# Side-chain changes in a minibinder against a DUF1707 protein

The target is a DUF1707 domain-containing protein from Actinomycetes.

Target sequence: MDAERGRIRAGDADRESTVRSLQRGLAQGRLTVQEYDERVRAAYAARTLGELAELTQDLPRDLW

Starting minibinder sequence: SNQQAINVIEALLDFFKEQIEELLAGNLNGEDRRRAEEFTRLRKAARREFEEAKRRGPDAAELDRLRKKLVRIIKKFLELQGEAKARLAAQ

Computed backbone of the complex, before any changes:
Amino acid sequence: MDAERGRIRAGDADRESTVRSLQRGLAQGRLTVQEYDERVRAAYAARTLGELAELTQDLPRDLW
Amino acid sequence: SNQQAINVIEALLDFFKEQIEELLAGNLNGEDRRRAEEFTRLRKAARREFEEAKRRGPDAAELDRLRKKLVRIIKKFLELQGEAKARLAAQ
């Protein structure tokens, strides 16, 4: 994530997108339900795109 | 927002349903099957409670309580799932 873009304030759509990625991580067995729950709460509290990006940086991207 | 909290509870209910169905599709012994079927009933009850809350227009505290309750139920189910899978692997 570009540092300048990471400072942009997160909107509701950005938080929803992050939560959908977390849900996929849970469904694929990459996150425990406890980790999912913790990261969802962090997504609700996130103020910037950078904070949201950190919550999914260890999950696969849809680049294929 | 309350819509985000609603979306999370939906995701947890969907995840729970998928995991229960996957476990019940396996060759479980009778006790593990009965326990998994109890979790089907618990999920349905949680779904009903959540739908009723949505109809009334839930506040954040109610959604938080529902989410926490659902997470606790799912954690108990995952304990059963782990035990049942270990029994199947030992065959």

All structures and binding effects described here are predicted by computation rather than measured in a laboratory.

## Helix 3 opposite the target's Asp37 and Arg41

The first design changes helix 3 of the binder with R67Y and is expected to be a weaker binder than the start. Arg67 forms a salt bridge with the target's Asp37 and lies against its Arg41, despite their like charges. With tyrosine, no reliable bound pose emerges, so blaming the lost charge is only an inference. The starting sequence remains the incumbent, the best design so far and the basis for the next change.

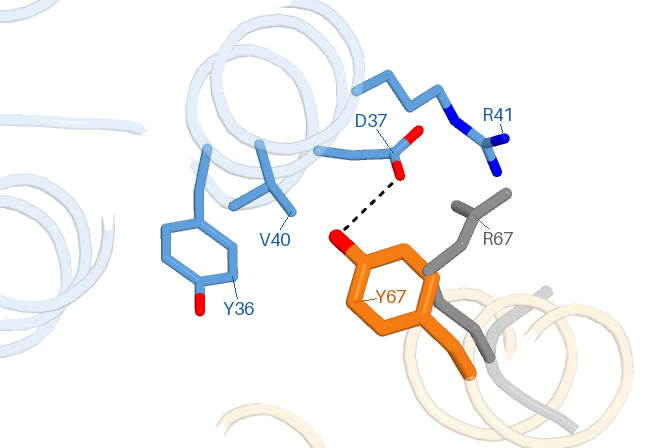
R67Y, with the old side chain in gray, the new one in orange, and target residues Tyr36, Asp37, Val40 and Arg41 in blue. The close-ups each come from a single predicted structure, whose polar contacts are dashed; the text goes by what most predictions agree on, which may be fewer bonds.

## The middle of helix 1

F15Y is expected to leave affinity about the same. The binder's Phe15 rests against the target's Leu26, and tyrosine does likewise. The aromatic ring they share probably supplies the contact, with the hydroxyl adding little. Phe15 stays.

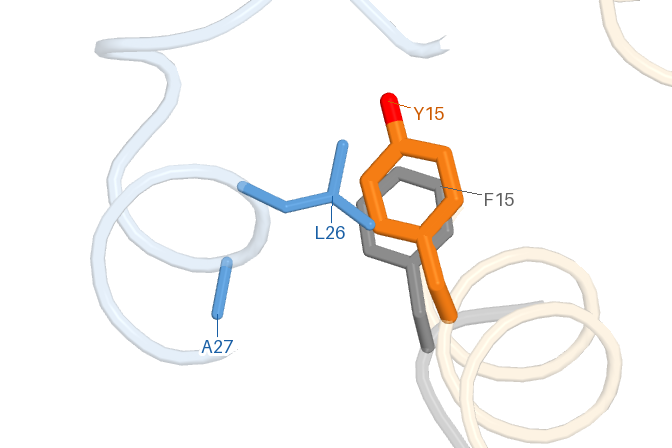
F15Y beside the target's Leu26 and Ala27.

E10R is expected to enhance affinity greatly. Neither Glu10 nor Arg10 holds a steady contact with the target in this comparison, but the binder shifts. Its Gln4, Asn7 and Val8 gain contacts with the target's Ala45, Tyr44 and Arg41, respectively, while its Ala11 leaves target Gln23 and its Leu78 leaves target Val33. The new seating may account for the gain, though the contacts do not show how reversing the charge brings it about. This design becomes the incumbent.

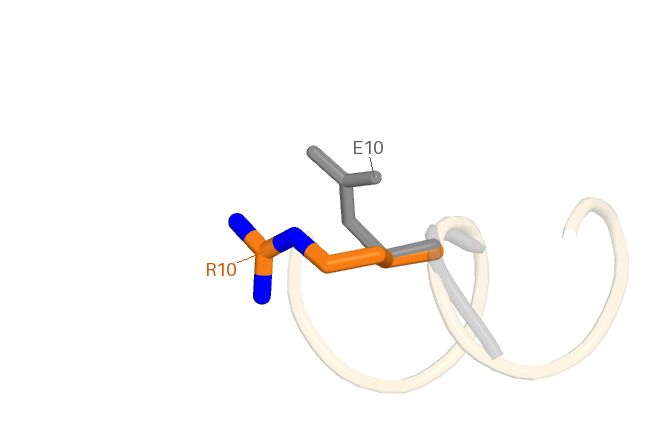
E10R, with the old binder laid onto the new pose and no target residue near enough to draw.

## Helix 3 along the target's Leu26, Val33 and Asp37

With V71L, the design is expected to be a stronger binder. Both valine and leucine touch the target's Val33 and Asp37. Elsewhere, binder Ala11 gains a backbone hydrogen bond with target Gln23 and binder Leu78 reaches target Leu26, while binder Ile74 loses target Val33. The longer side chain may let the helices settle more favorably. V71L is carried forward.

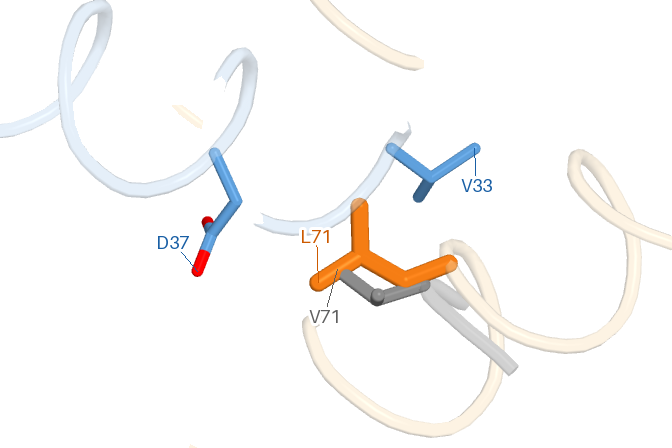
V71L next to target residues Val33 and Asp37.

R67Y, made on this newer incumbent, is expected to reduce affinity sharply. Tyrosine touches and hydrogen-bonds to the target's Asp37, but cannot reproduce arginine's salt bridge. The pose moves: binder Leu71 meets target Tyr36, while the binder's Gln4, Asn7 and Val8 lose the contacts they gained with E10R. A neutral hydrogen bond seems a poor substitute for the charge pair, and Arg67 is retained.

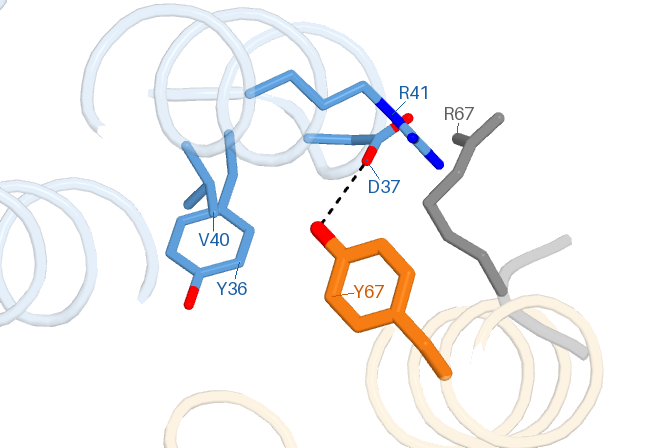
R67Y among the target's Tyr36, Asp37, Val40 and Arg41.

The L78I design is expected to be a weaker binder. Isoleucine keeps leucine's contact with target Leu26, but binder Ala11 loses its backbone hydrogen bond with target Gln23, and binder Lys75 parts from target Val33. Branching closer to the backbone may disturb the surrounding fit, even at the same side-chain size. Leu78 stays.

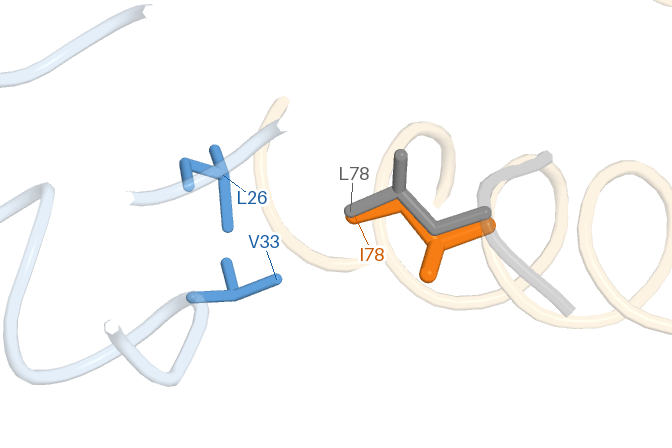
L78I with the target's Leu26 and Val33.

## Helix 1 beside the target's Tyr44

N7L is expected to make no appreciable difference to affinity. Asparagine and leucine both lie against the target's Tyr44, and the binder's Arg10 loses a hydrogen bond that it makes to that tyrosine in the incumbent. A more hydrophobic neighbor for the ring brings no evident net benefit, so the change is dropped.

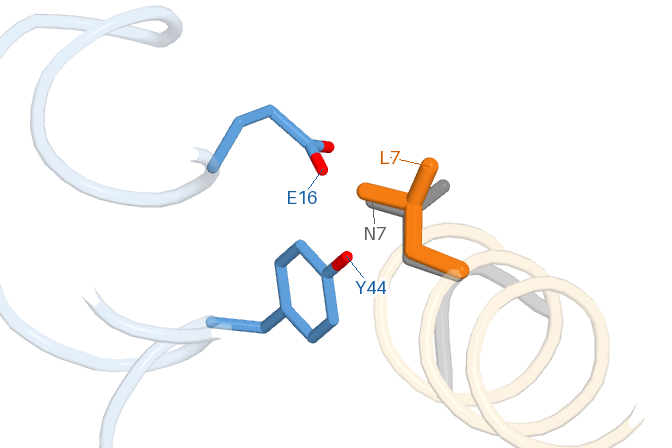
N7L near target residues Glu16 and Tyr44.

## Position 67 on helix 3

R67W is expected to reduce affinity. Tryptophan leans on the target's Tyr36 and Val40 and replaces the salt bridge to its Asp37 with a hydrogen bond. In the shifted pose, target Arg41 pairs with binder Asp64 but also comes near the like charge of binder Lys68, and binder Leu71 meets target Tyr36. The binder's Gln4, Asn7 and Val8 lose the target's Ala45, Tyr44 and Val40, respectively. The added contacts apparently fail to repay these losses, and the incumbent stands.

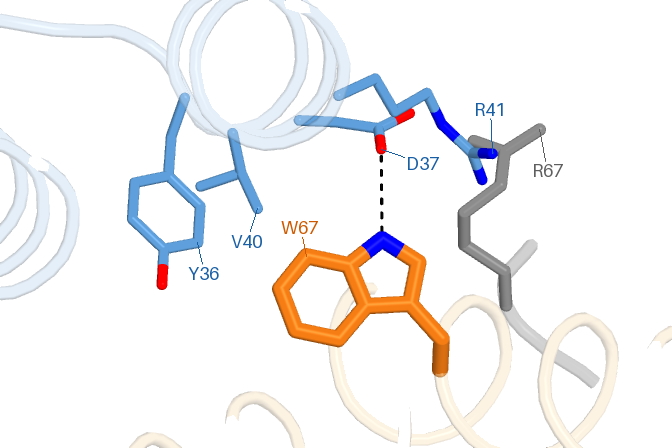
R67W with the target's Tyr36, Asp37, Val40 and Arg41.

The R67Q design is expected to be a much weaker binder. Glutamine is polar and flexible, but shorter than arginine and without the charge that pairs with target Asp37. Its complex is too uncertain for individual contacts to be read. The binder keeps Arg67.

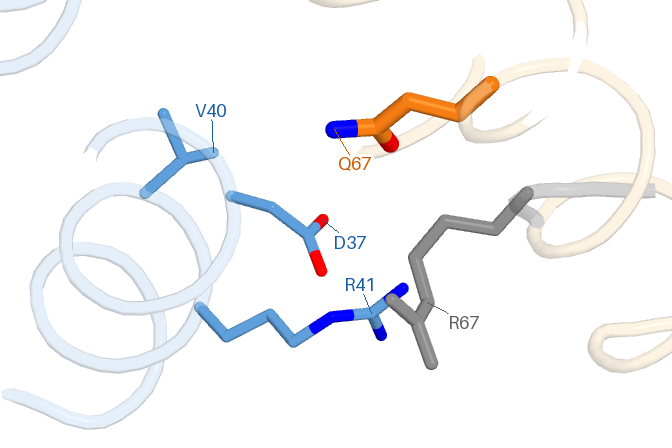
R67Q beside target residues Asp37, Val40 and Arg41.

## Helix 1 away from the contact face

F16L is expected to enhance affinity. Neither phenylalanine nor leucine touches the target consistently, so the contacts do not explain the result. An effect on the binder's own packing is one possibility. The design with Leu16 becomes the incumbent.

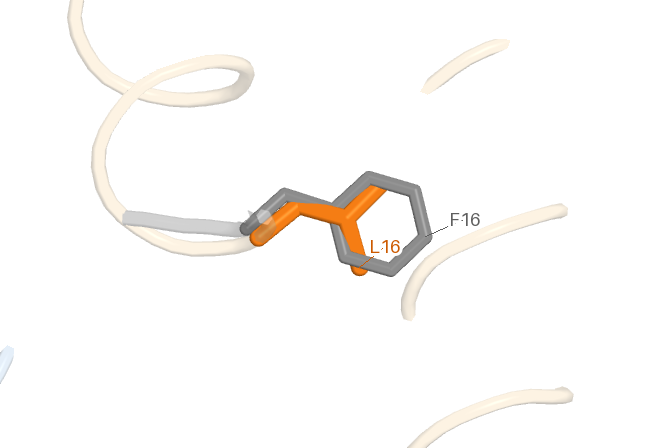
F16L, with no target residue close enough to be shown.

## The contact faces of helices 3 and 1

L71K, on helix 3, is expected to reduce affinity greatly. Lysine preserves leucine's contacts with the target's Val33 and Asp37, and adds a hydrogen bond to its Gln34 and a salt bridge to Asp37. However, binder Val8 loses target Tyr44, binder Arg67 no longer rests on target Arg41, and binder Ala11 loses its backbone hydrogen bond with target Gln23. Stripping water from a charge is costly, and lysine may also compete with Arg67 for the same carboxylate. Leu71 is kept.

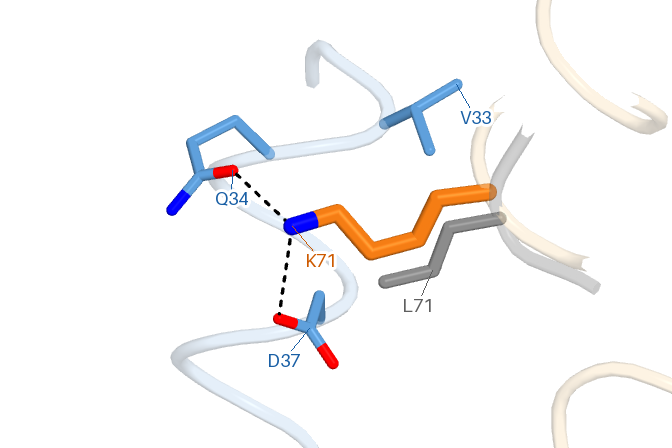
L71K facing the target's Val33, Gln34 and Asp37.

With A11F on helix 1, the design is expected to be a far weaker binder. Alanine's backbone hydrogen bond with target Gln23 gives way to contacts between phenylalanine and the target's Gln23, Leu26 and Tyr36. The binder moves, bringing its Ile74 onto target Val33 but pulling its Gln4, Asn7 and Val8 off the target's Ala45, Tyr44 and Val40. The ring probably needs more room than the incumbent's pose allows. Ala11 stays.

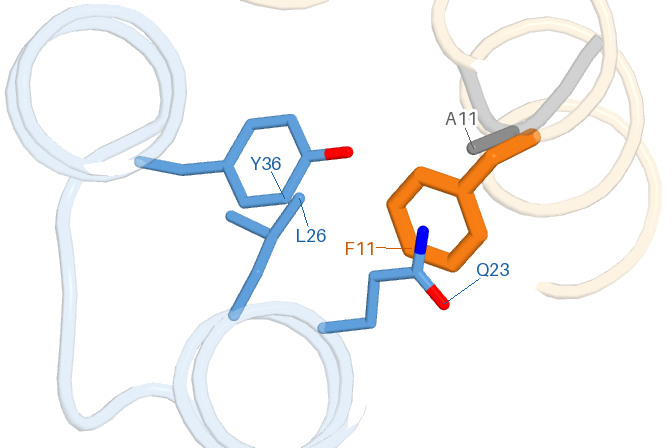
A11F, with the old binder laid onto the new pose, beside the target's Gln23, Leu26 and Tyr36.

N7L, now in the presence of Leu16, is again expected to leave affinity essentially unchanged. Leucine takes over asparagine's contact with target Tyr44, this time with no loss elsewhere. The position seems to tolerate either side chain, and Asn7 remains.

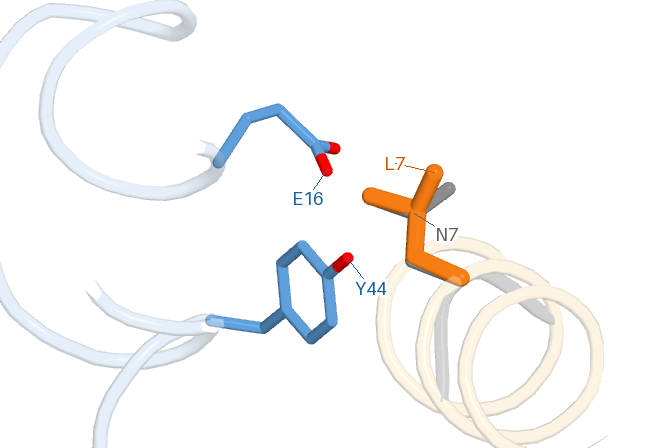
N7L alongside the target's Glu16 and Tyr44.

## The target's acidic residues Asp37 and Glu16

R67N is expected to reduce affinity by a wide margin. Asparagine hydrogen-bonds to the target's Asp37 and Arg41 and removes the like-charge pairing with the latter. It also gives up arginine's salt bridge and its close fit against both residues, which appear to be worth much more. The change is discarded.

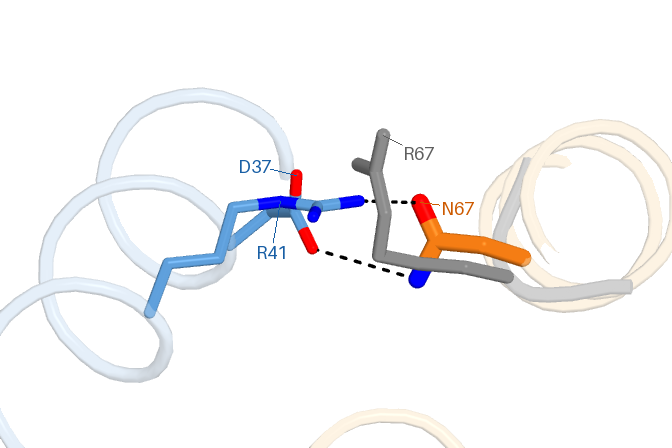
R67N with target residues Asp37 and Arg41.

The R10A design is expected to be a weaker binder. In the current incumbent, Arg10 on helix 1 forms a salt bridge with the target's Glu16, whereas alanine makes no lasting contact. This suggests that the positive charge is useful, although the bridge is not steady in every design that carries it. Arg10 is retained.

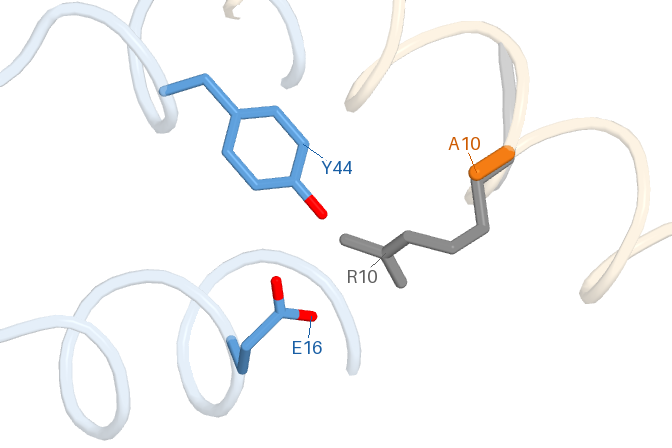
R10A near the target's Glu16 and Tyr44.

## The target surface from Val33 to Val40

K75V, on helix 3, is expected to have little effect on affinity. Lysine and valine each touch the target's Val33, so the hydrocarbon stretch of lysine may already provide what a small hydrophobic residue offers. The incumbent keeps Lys75.

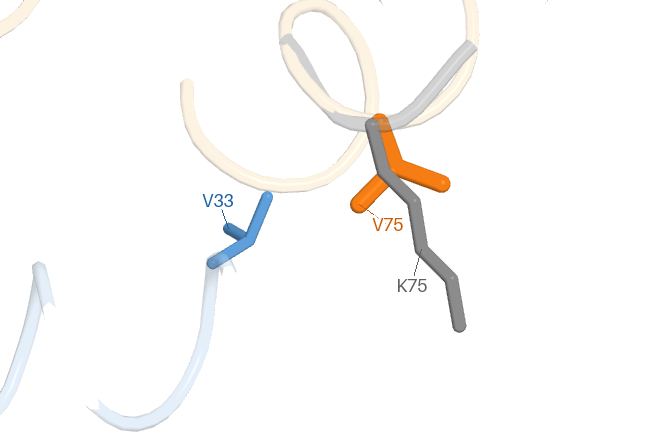
K75V beside the target's Val33.

L12H, on helix 1, is expected to enhance affinity. Leucine contacts only the target's Tyr36. Histidine keeps that contact, reaches target Val40, and hydrogen-bonds to the target's Tyr36 and Asp37. Its ring combines a flat surface with polar nitrogens, which plausibly suits a patch where hydrophobic groups sit beside a hydroxyl and a carboxylate. His12 is carried forward.

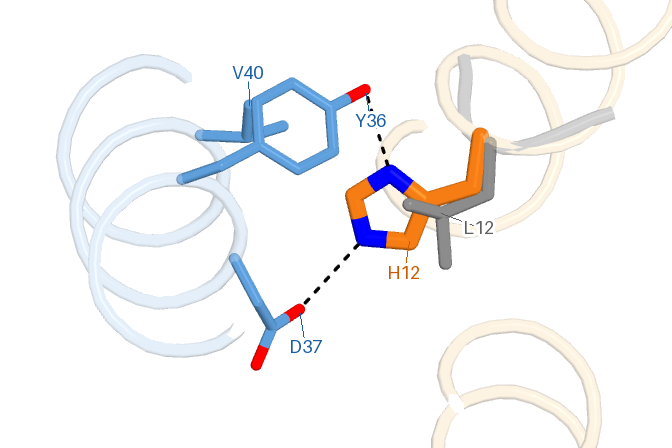
L12H among target residues Tyr36, Asp37 and Val40.

With L71I on helix 3, the design is expected to bind about as strongly as the incumbent. Isoleucine meets the target's Val33 and Asp37 just as leucine does, and binder Ile74 regains contact with Val33. The two isomers appear interchangeable here, unlike at binder position 78. Leu71 stays.

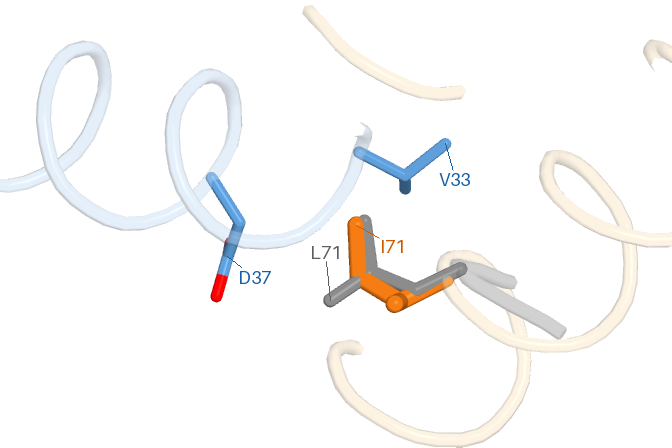
L71I against the target's Val33 and Asp37.

## The interface as a whole

The best design overall carries E10R/L12H/F16L/V71L. It is expected to be a much stronger binder than the start, and its interface is predicted with confidence.

Final minibinder sequence: SNQQAINVIRAHLDFLKEQIEELLAGNLNGEDRRRAEEFTRLRKAARREFEEAKRRGPDAAELDRLRKKLLRIIKKFLELQGEAKARLAAQ

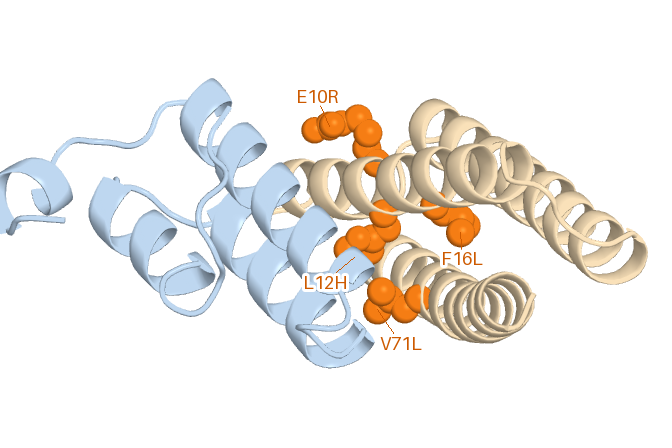
The final complex, with the target in pale blue, the binder in pale orange, and side chains that differ from the start as orange spheres.

On binder helix 1, the predictions favor a pose that holds Gln4, Asn7 and Val8 against the target patch formed by Val40, Arg41, Tyr44 and Ala45. They favor arginine at position 10 within reach of target Glu16, a small alanine at 11 beside target Gln23, and a hydrogen-bonding histidine at 12 against target Tyr36 and Asp37. Either phenylalanine or tyrosine at 15 covers target Leu26. Leucine is preferred to phenylalanine at 16 for reasons the contacts leave open. Binder Glu18 also pairs with target Arg20, though no change tests its contribution.

On binder helix 3, the predictions favor arginine at 67, paired with target Asp37, over every neutral replacement tried. Position 71 suits leucine or isoleucine against target Val33 and Asp37, position 75 accepts lysine or valine, and position 78 prefers leucine to isoleucine beside target Leu26.

The changes to avoid, by these predictions, are removing the binder's arginine at 10 or 67, placing a bulky ring at 11, and putting lysine at 71. The last two add local contacts yet are expected to reduce affinity greatly, so each new contact has to be weighed against what the rest of the interface gives up.